Side-chain requirements of a nanobody designed against a RuvB winged helix domain

The target, a bacterial RuvB C-terminal winged helix domain-containing protein, has the sequence MLEIDKKGLDSMDRKIIQAITHKFGGGPVGLKTLAMVVSEEPDTIEEVYEPYLIREGLINRTPKGRIATTLLYEYLNETPPPSLQQKLGF

The starting binder, a nanobody (VHH) of 122 residues, has the sequence QVQLQESGGGLVQAGGSLRLSCAASGTVFRYAPMGWYRQAPGKERELVASIITPSNTNYADSVKGRFTISRDNAKNTVYLQMNSLKPEDTAVYYCAVLGPSLSGSGELELYWGQGTQVTVSS

Predicted complex (target, then binder):
Amino acid sequence: MLEIDKKGLDSMDRKIIQAITHKFGGGPVGLKTLAMVVSEEPDTIEEVYEPYLIREGLINRTPKGRIATTLLYEYLNETPPPSLQQKLGF
Amino acid sequence: QVQLQESGGGLVQAGGSLRLSCAASGTVFRYAPMGWYRQAPGKERELVASIITPSNTNYADSVKGRFTISRDNAKNTVYLQMNSLKPEDTAVYYCAVLGPSLSGSGELELYWGQGTQVTVSS
């Protein structure tokens, strides 16, 4: 039985979002690097998992890679990195 | 494309209250960090309040205890509740969202609304 939480995320979905937040500080992180860290093919990440994560608002895609959103930190019940607060400042 | 629509500004007497709203449109920046800034005549724009998550907010010392920032993630809308208003709060208030650069640099940058005037009379 797949472990599906309240947003319908399976274990690979959780590996992806936790890699972005825990290993890459919220990003940006490139597709090949992300795929290597979660031990999956880049095409599978990009075609199978990312569309749902982006649609649900948990990650955004940028030219430099994938970044976590504020909703992702709320979903994980984690404190966002201090660098985001610094960018909101002067 | 990112568009920011502020509303809720106006004229209010000292001691009064106003609630500002700002909706960000554009799916690229959904659930992005947001903030309220203000610029009084002859002064530089200053951060008033910011919100990353409901438990991660920050306020300028001059507004602590009087202003409260909040957001509705479903609407991607940020609010600023302004209580106990003073004449020195008079300014144009700007909403901003922190999002990916459209130039392709990968850096995050602030995207600004057009501003809403708040005037506090004595």

The site includes the target's helical residues Ile54 to Glu56, Thr70, Leu71 and Glu74, the strand residues Asn60 and Ile67, and a C-terminal stretch from Pro80 to Phe90. The binder meets it with all three complementarity-determining regions (CDRs) and part of its framework. Numbering is sequential along each chain and follows no antibody scheme. Every structure and every change in binding described here is computed, not measured. Each mutant is made from the best design so far, the incumbent, and is compared with it.

The first mutant carries Tyr31→Asn in CDR1. The tyrosine packs against the target's Gly57 and Leu71, while its backbone hydrogen-bonds to target Thr70. The predicted verdict is that binding worsens. The mutant has no reliable modelled pose, so its contacts are unknown, but a short amide probably cannot cover the surface that the aromatic ring does.

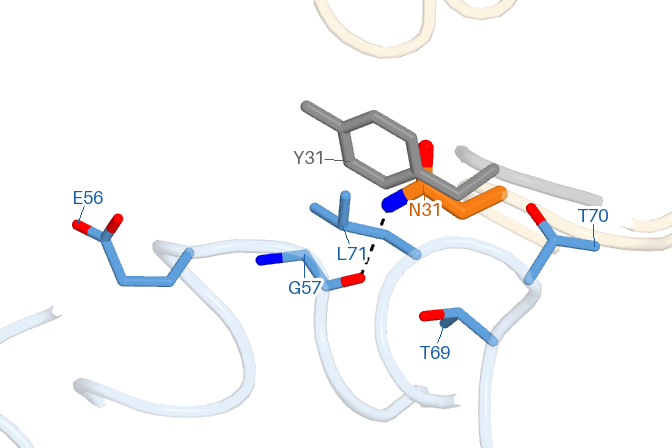
Tyr31→Asn beside target Gly57, Thr70 and Leu71, with the old side chain in gray, the new one in orange and the target's residues in blue. These views use one predicted model apiece and draw its polar contacts as dashes; the text counts only contacts that most of the models share.

The next mutant combines Phe29→Leu in CDR1 with Gly106→Leu and Leu108→Arg in CDR3. Phe29 grazes the target's Asn60, Gly106 brushes its Pro28 and Lys64, and Leu108 rests on its Lys87. After these substitutions, the binder is predicted to bind more loosely, and it cannot be placed with confidence. An arginine facing a lysine could be repelled, and replacing glycine could restrict the loop, but the effects cannot be separated.

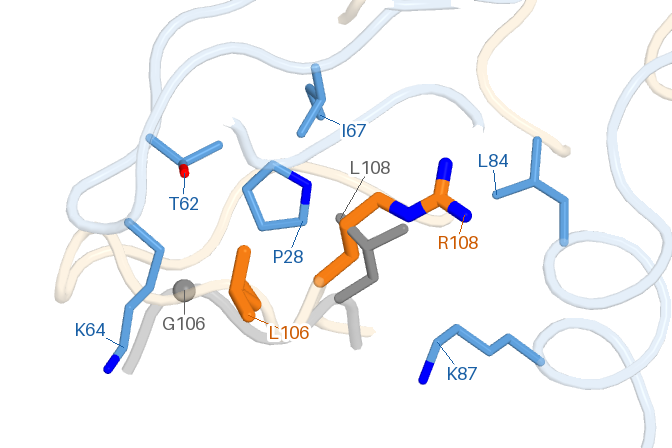
Gly106→Leu and Leu108→Arg, laid onto the earlier design's pose, near target Pro28, Lys64 and Lys87.

Gly99→Gln alters a CDR3 residue that has no steady contact with the target. This mutant is predicted to be a stronger binder than the incumbent, and takes its place. The glutamine makes no steady contact either. Elsewhere, binder Phe29 gains packing on target Ile67, while binder Pro33 and Pro100 leave target Leu88 and Thr62, and Tyr31 loses its backbone-to-backbone bond with target Thr70. These shifts do not explain the gain, although a less flexible CDR3 might.

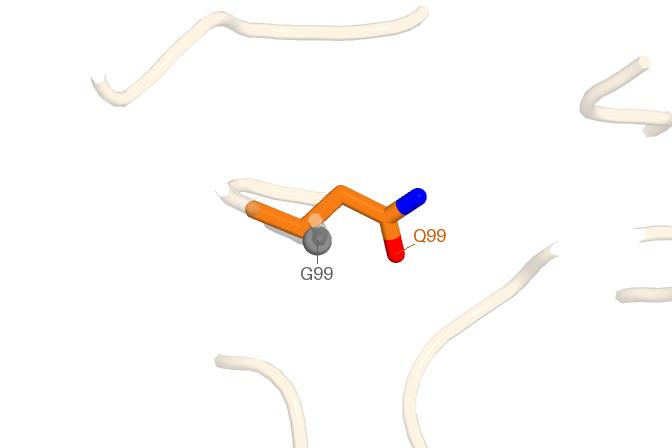
Gly99→Gln, with no target residue close enough to be drawn.

Asn58→Ser in CDR2 is then tried with Leu108→Gln and Leu110→Asp in CDR3. Asn58 hydrogen-bonds to the target's Gln85 and packs on both it and Phe90. Leu108 lies against target Lys87, and Leu110 only skims Lys87 and Leu88. Predicted binding worsens sharply, and no dependable pose emerges. Placing polar groups beside a largely nonpolar patch may be costly, though no single substitution can be blamed.

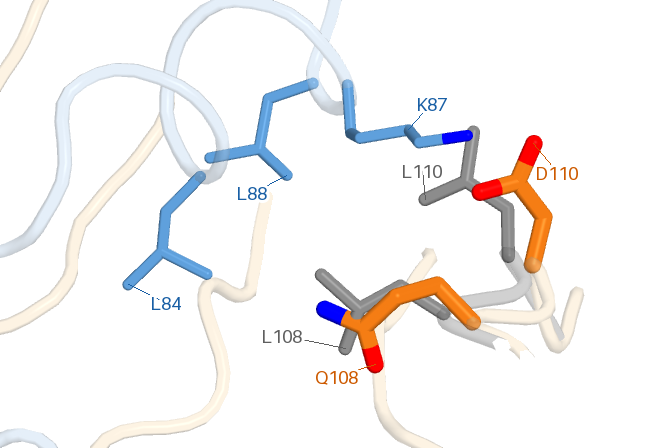
Leu108→Gln and Leu110→Asp, laid onto the earlier design's pose, near target Leu84, Lys87 and Leu88.

Tyr31→Ser returns to the CDR1 tyrosine, which now packs on the target's Gly57, Thr69 and Leu71 and keeps a backbone hydrogen bond to Thr70. With serine here, the binder is expected to bind much more loosely. Its placement is again uncertain. Both serine and asparagine retain the backbone atoms needed for that bond, so the likely loss is the ring's packing, and the smaller replacement fares worse.

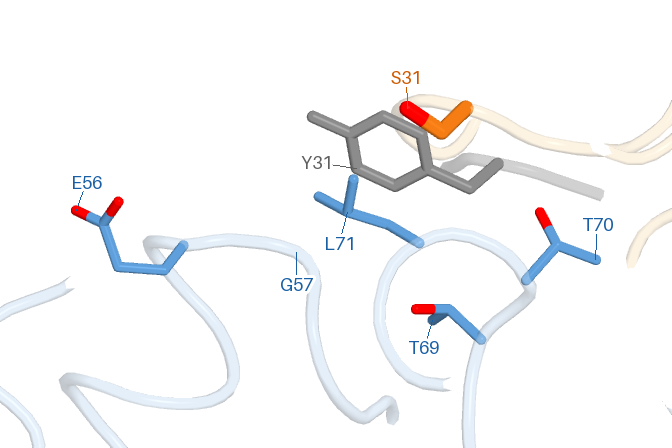
Tyr31→Ser beside target Gly57, Thr69, Thr70 and Leu71.

Phe29→Leu is next made alone, at a point where the phenylalanine packs on the target's Thr62 and Ile67. The mutant is comparable to the incumbent in predicted binding and is not kept. The leucine settles against target Asn60 instead, apparently trading one modest contact for another. This also suggests that Gly106→Leu or Leu108→Arg caused the earlier loss, although the background has since changed.

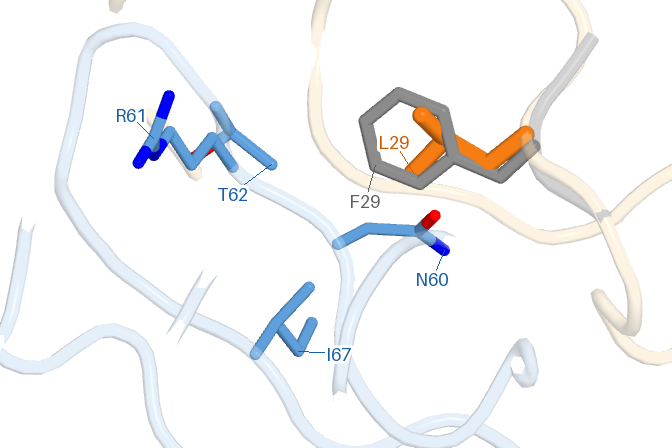
Phe29→Leu near target Asn60, Thr62 and Ile67.

Tyr59→Met replaces a CDR2 residue that makes only glancing contact with the target's Phe90. The computed verdict is that binding holds steady, and the incumbent stays. Methionine is just as peripheral, which probably accounts for the tolerance. Binder Pro33 and Pro100 regain their packing on target Leu88 and Thr62 without evident benefit.

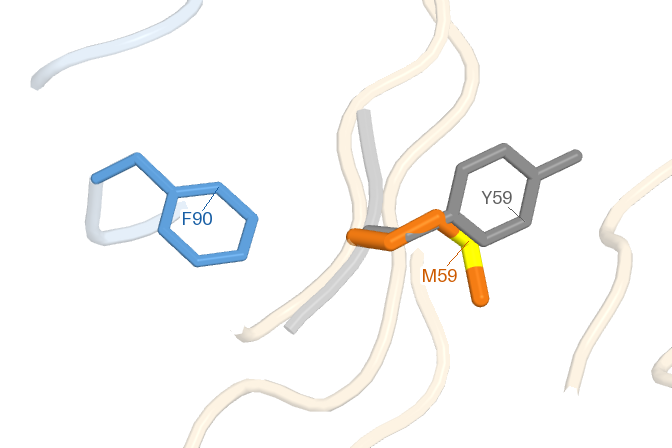
Tyr59→Met near target Phe90.

Arg30→Tyr changes a CDR1 side chain that hydrogen-bonds to the backbone of the target's Ile54 and Arg55. After this substitution, the binder is predicted to bind less tightly, and the model offers no trustworthy pose. Those target residues lie at the end of a helix, where exposed carbonyl oxygens suit a positively charged hydrogen-bond donor. Tyrosine presumably cannot reproduce that capping interaction.

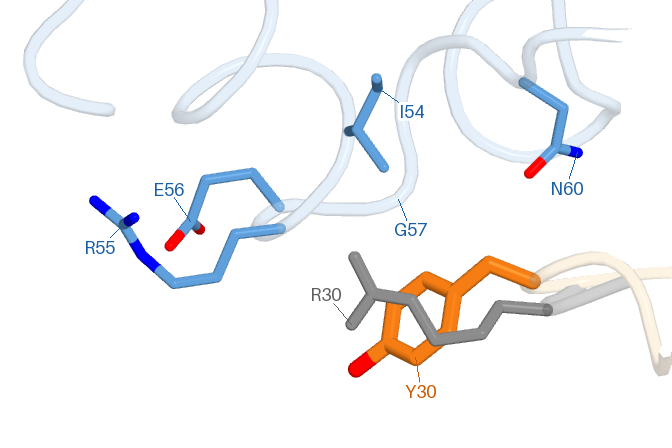
Arg30→Tyr beside target Ile54, Arg55 and Asn60.

Ser50→Thr adds a methyl group to a CDR2 residue that hydrogen-bonds to the target's Gln85. The result is a predicted match for the incumbent, which is retained. Threonine keeps the bond and adds packing on target Leu88 and Phe90. Binder Tyr31 also recovers its backbone-to-backbone bond with target Thr70, and Pro33 its contact with target Leu88. There seems to be room for the methyl, but additional contacts need not mean a better design.

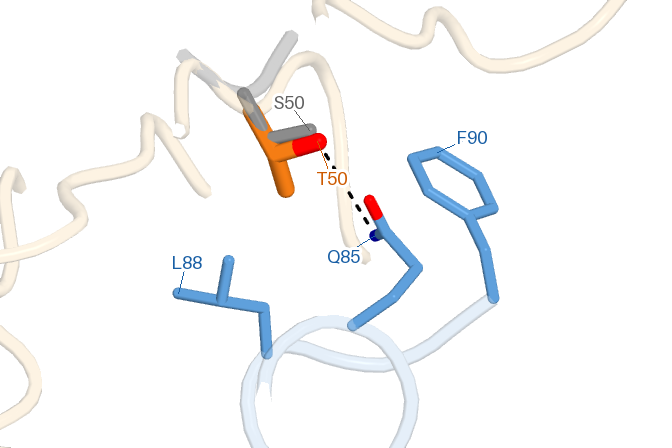
Ser50→Thr among target Gln85, Leu88 and Phe90.

Asn58→Lys replaces the CDR2 asparagine that bonds to the target's Gln85 and packs on Gln85 and Phe90. Predicted binding is steady, and the substitution is not carried forward. Lysine still lies against Gln85 but gives up the hydrogen bond and the Phe90 contact, so neither appears essential in this design.

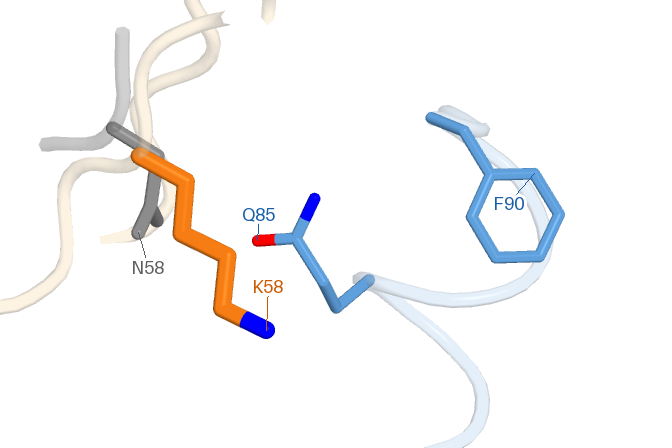
Asn58→Lys beside target Gln85 and Phe90.

Ile52→Ser concerns a CDR2 residue that packs among the target's Thr70, Pro80, Leu84, Gln85 and Leu88, with a backbone hydrogen bond to Thr70. Following this change, the binder is expected to bind far more weakly. No convincing pose is found. The isoleucine occupies a mostly hydrophobic hollow, which a small polar side chain would probably leave unfilled.

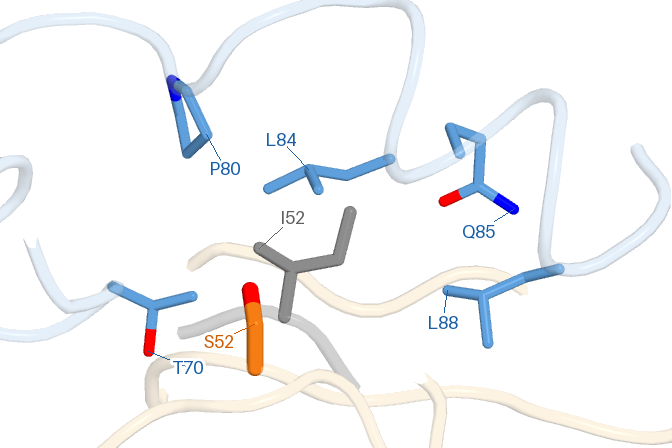
Ile52→Ser, laid onto the earlier design's pose, among target Thr70, Pro80, Leu84, Gln85 and Leu88.

Thr53→Ser removes a methyl group from the neighbouring CDR2 residue, which packs on the target's Thr70 and Glu74. This mutant is predicted to be a much weaker binder than the incumbent, and its position on the target is unresolved. Since the hydroxyl remains, the loss points to the methyl, either as a packing surface or as a branch that helps hold the loop in shape.

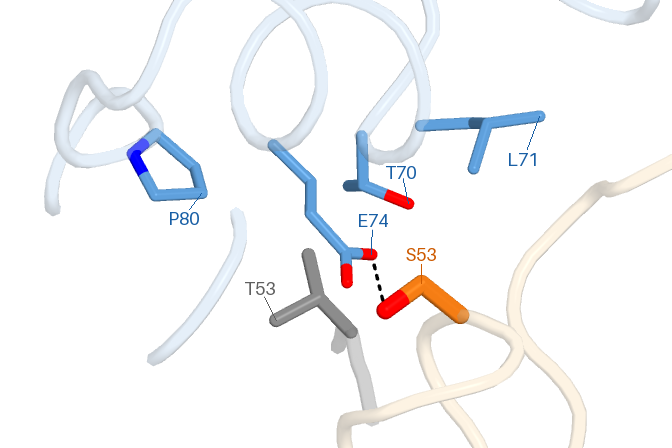
Thr53→Ser near target Thr70, Glu74 and Pro80.

Another mutant joins Phe29→Leu, Ser50→Thr and Ile52→Leu. Beforehand, Phe29 rests on the target's Thr62 and Ile67, Ser50 bonds to its Gln85, and Ile52 fills the hollow between its Thr70 and Leu88. The predicted verdict is improved binding, and all three substitutions pass into the new incumbent. Leu29 packs on target Asn60 and Thr62, and Thr50 keeps the Gln85 bond while reaching Leu88 and Phe90. Leu52 retains the backbone bond to Thr70 but packs steadily only on Pro80. In CDR3, Pro100, Leu102 and Leu108 gain contacts with target Pro28, Thr62 and Leu84, respectively, while binder Asn58 stops packing on target Gln85. The first two substitutions were neutral alone, but Ile52→Leu is not tested separately, so the gain belongs to the combination.

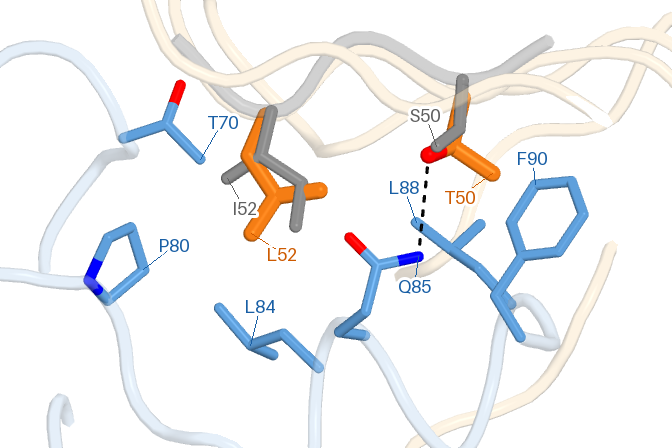
Ile52→Leu and Ser50→Thr near target Thr70, Pro80, Gln85, Leu88 and Phe90.

Ile51→Val shortens a CDR2 residue that makes no steady contact with the target. After this substitution, the binder is predicted to bind much more tightly, and the mutant becomes the incumbent. Valine also stays out of the interface, but binder Leu52 now packs on target Leu84 and Leu88, and Pro33 returns to Leu88. Binder Thr50 and Asn58 lose their hydrogen bonds to target Gln85, and Leu29 leaves target Thr62. One plausible reading is that a smaller side chain behind the loop lets Leu52 sit more fully in the hollow, and that this packing outweighs the lost bonds.

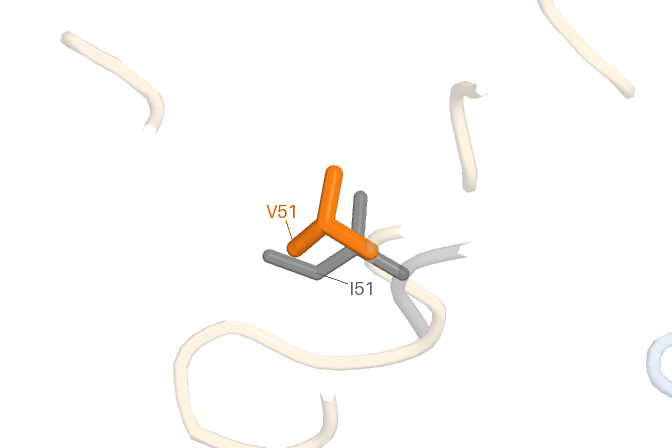
Ile51→Val, with no target residue near enough to be shown.

Asn58→Thr is made when the asparagine's only steady partner is the target's Phe90. The mutant is a weaker predicted binder than the incumbent. Threonine still packs on Phe90, but binder Pro54 loses target Thr70 and binder Leu108 loses target Ser83. Given that unbranched lysine was tolerated in an earlier background, a branch close to the backbone may disturb the seating of CDR2. The local contact alone does not explain the result.

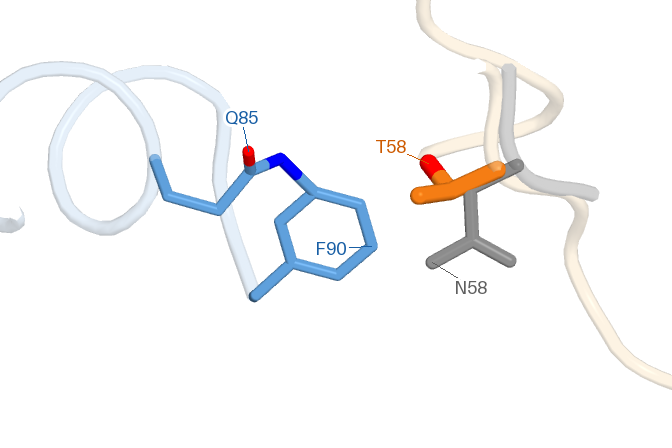
Asn58→Thr near target Gln85 and Phe90.

Ser55→Arg and Asn58→Leu in CDR2 are combined with Ser101→Gln in CDR3. Ser55 hydrogen-bonds to the target's Glu74 through both backbone and side chain, Asn58 lies on target Phe90, and Ser101 scarcely reaches target Lys64. Computed binding worsens markedly. Arg55 only brushes Glu74 despite their opposite charges, Leu58 stays on Phe90, and Gln101 has no steady partner. Binder Leu47, Thr50 and Leu52 lose packing on target Gly89, Leu88 and Leu84, and new contacts from binder Tyr37, Pro100 and Leu108 do not compensate. The broken Glu74 bonds are a plausible cause, though the substitutions are not isolated.

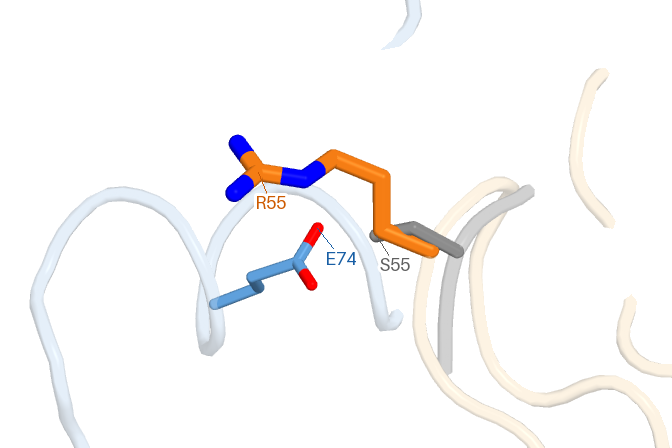
Ser55→Arg beside target Glu74, with the old binder laid onto the new pose.

Thr53→Val exchanges a hydroxyl for a methyl. In the incumbent, the threonine packs on the target's Thr70, Glu74 and Pro80 and hydrogen-bonds to Glu74. With valine, the binder is expected to bind far more loosely. Val53 still touches Thr70 and Glu74 but loses Pro80 and the hydrogen bond. Binder Pro54 also parts from target Thr70 and Leu71, and Ser55 loses its backbone bond to Glu74, while binder Leu29, Tyr31 and Pro100 gain contacts to little avail. Together with the serine mutant, this suggests that the position needs both the hydroxyl and the methyl of threonine.

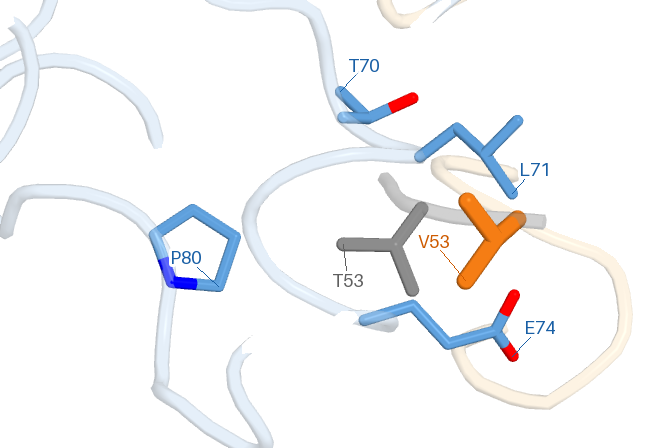
Thr53→Val near target Thr70, Leu71, Glu74 and Pro80.

The best design overall carries Phe29→Leu, Ser50→Thr, Ile51→Val, Ile52→Leu and Gly99→Gln. Its modelled interface is confident, and it is predicted to bind far better than the starting design. Its sequence is QVQLQESGGGLVQAGGSLRLSCAASGTVLRYAPMGWYRQAPGKERELVATVLTPSNTNYADSVKGRFTISRDNAKNTVYLQMNSLKPEDTAVYYCAVLQPSLSGSGELELYWGQGTQVTVSS

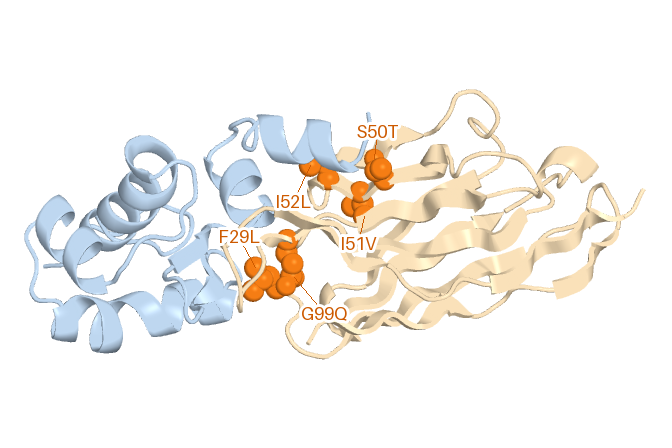
The whole final complex, with the target in pale blue, the binder in pale orange and the side chains that differ from the start as orange spheres.

The predictions favor an interface carried chiefly by CDR1 and CDR2. Binder position 52 needs a bulky aliphatic side chain for the hollow formed by the target's Pro80, Leu84 and Leu88. Position 53 favors threonine, which together with Ser55 supplies hydrogen bonds to target Glu74. Position 31 favors a large ring, here tyrosine, against target Gly57, Thr69 and Leu71, and position 30 favors arginine at the helix end near target Ile54. Binder Pro33, Leu47, Leu98 and Leu108 add nonpolar cover along the target's C-terminal stretch, although none is tested alone. Valine at 51 and glutamine at 99 are favored without steadily touching the target, whereas positions 29, 50 and 59 accept the alternatives tried, and hydrogen bonds to target Gln85 appear dispensable.

The predictions disfavor small polar residues at binder positions 31 and 52, tyrosine at 30, serine or valine at 53, and threonine at 58. With less certainty, because the evidence comes from combined substitutions, they also argue against arginine at 55 and against polar or charged replacements for the CDR3 leucines at 108 and 110.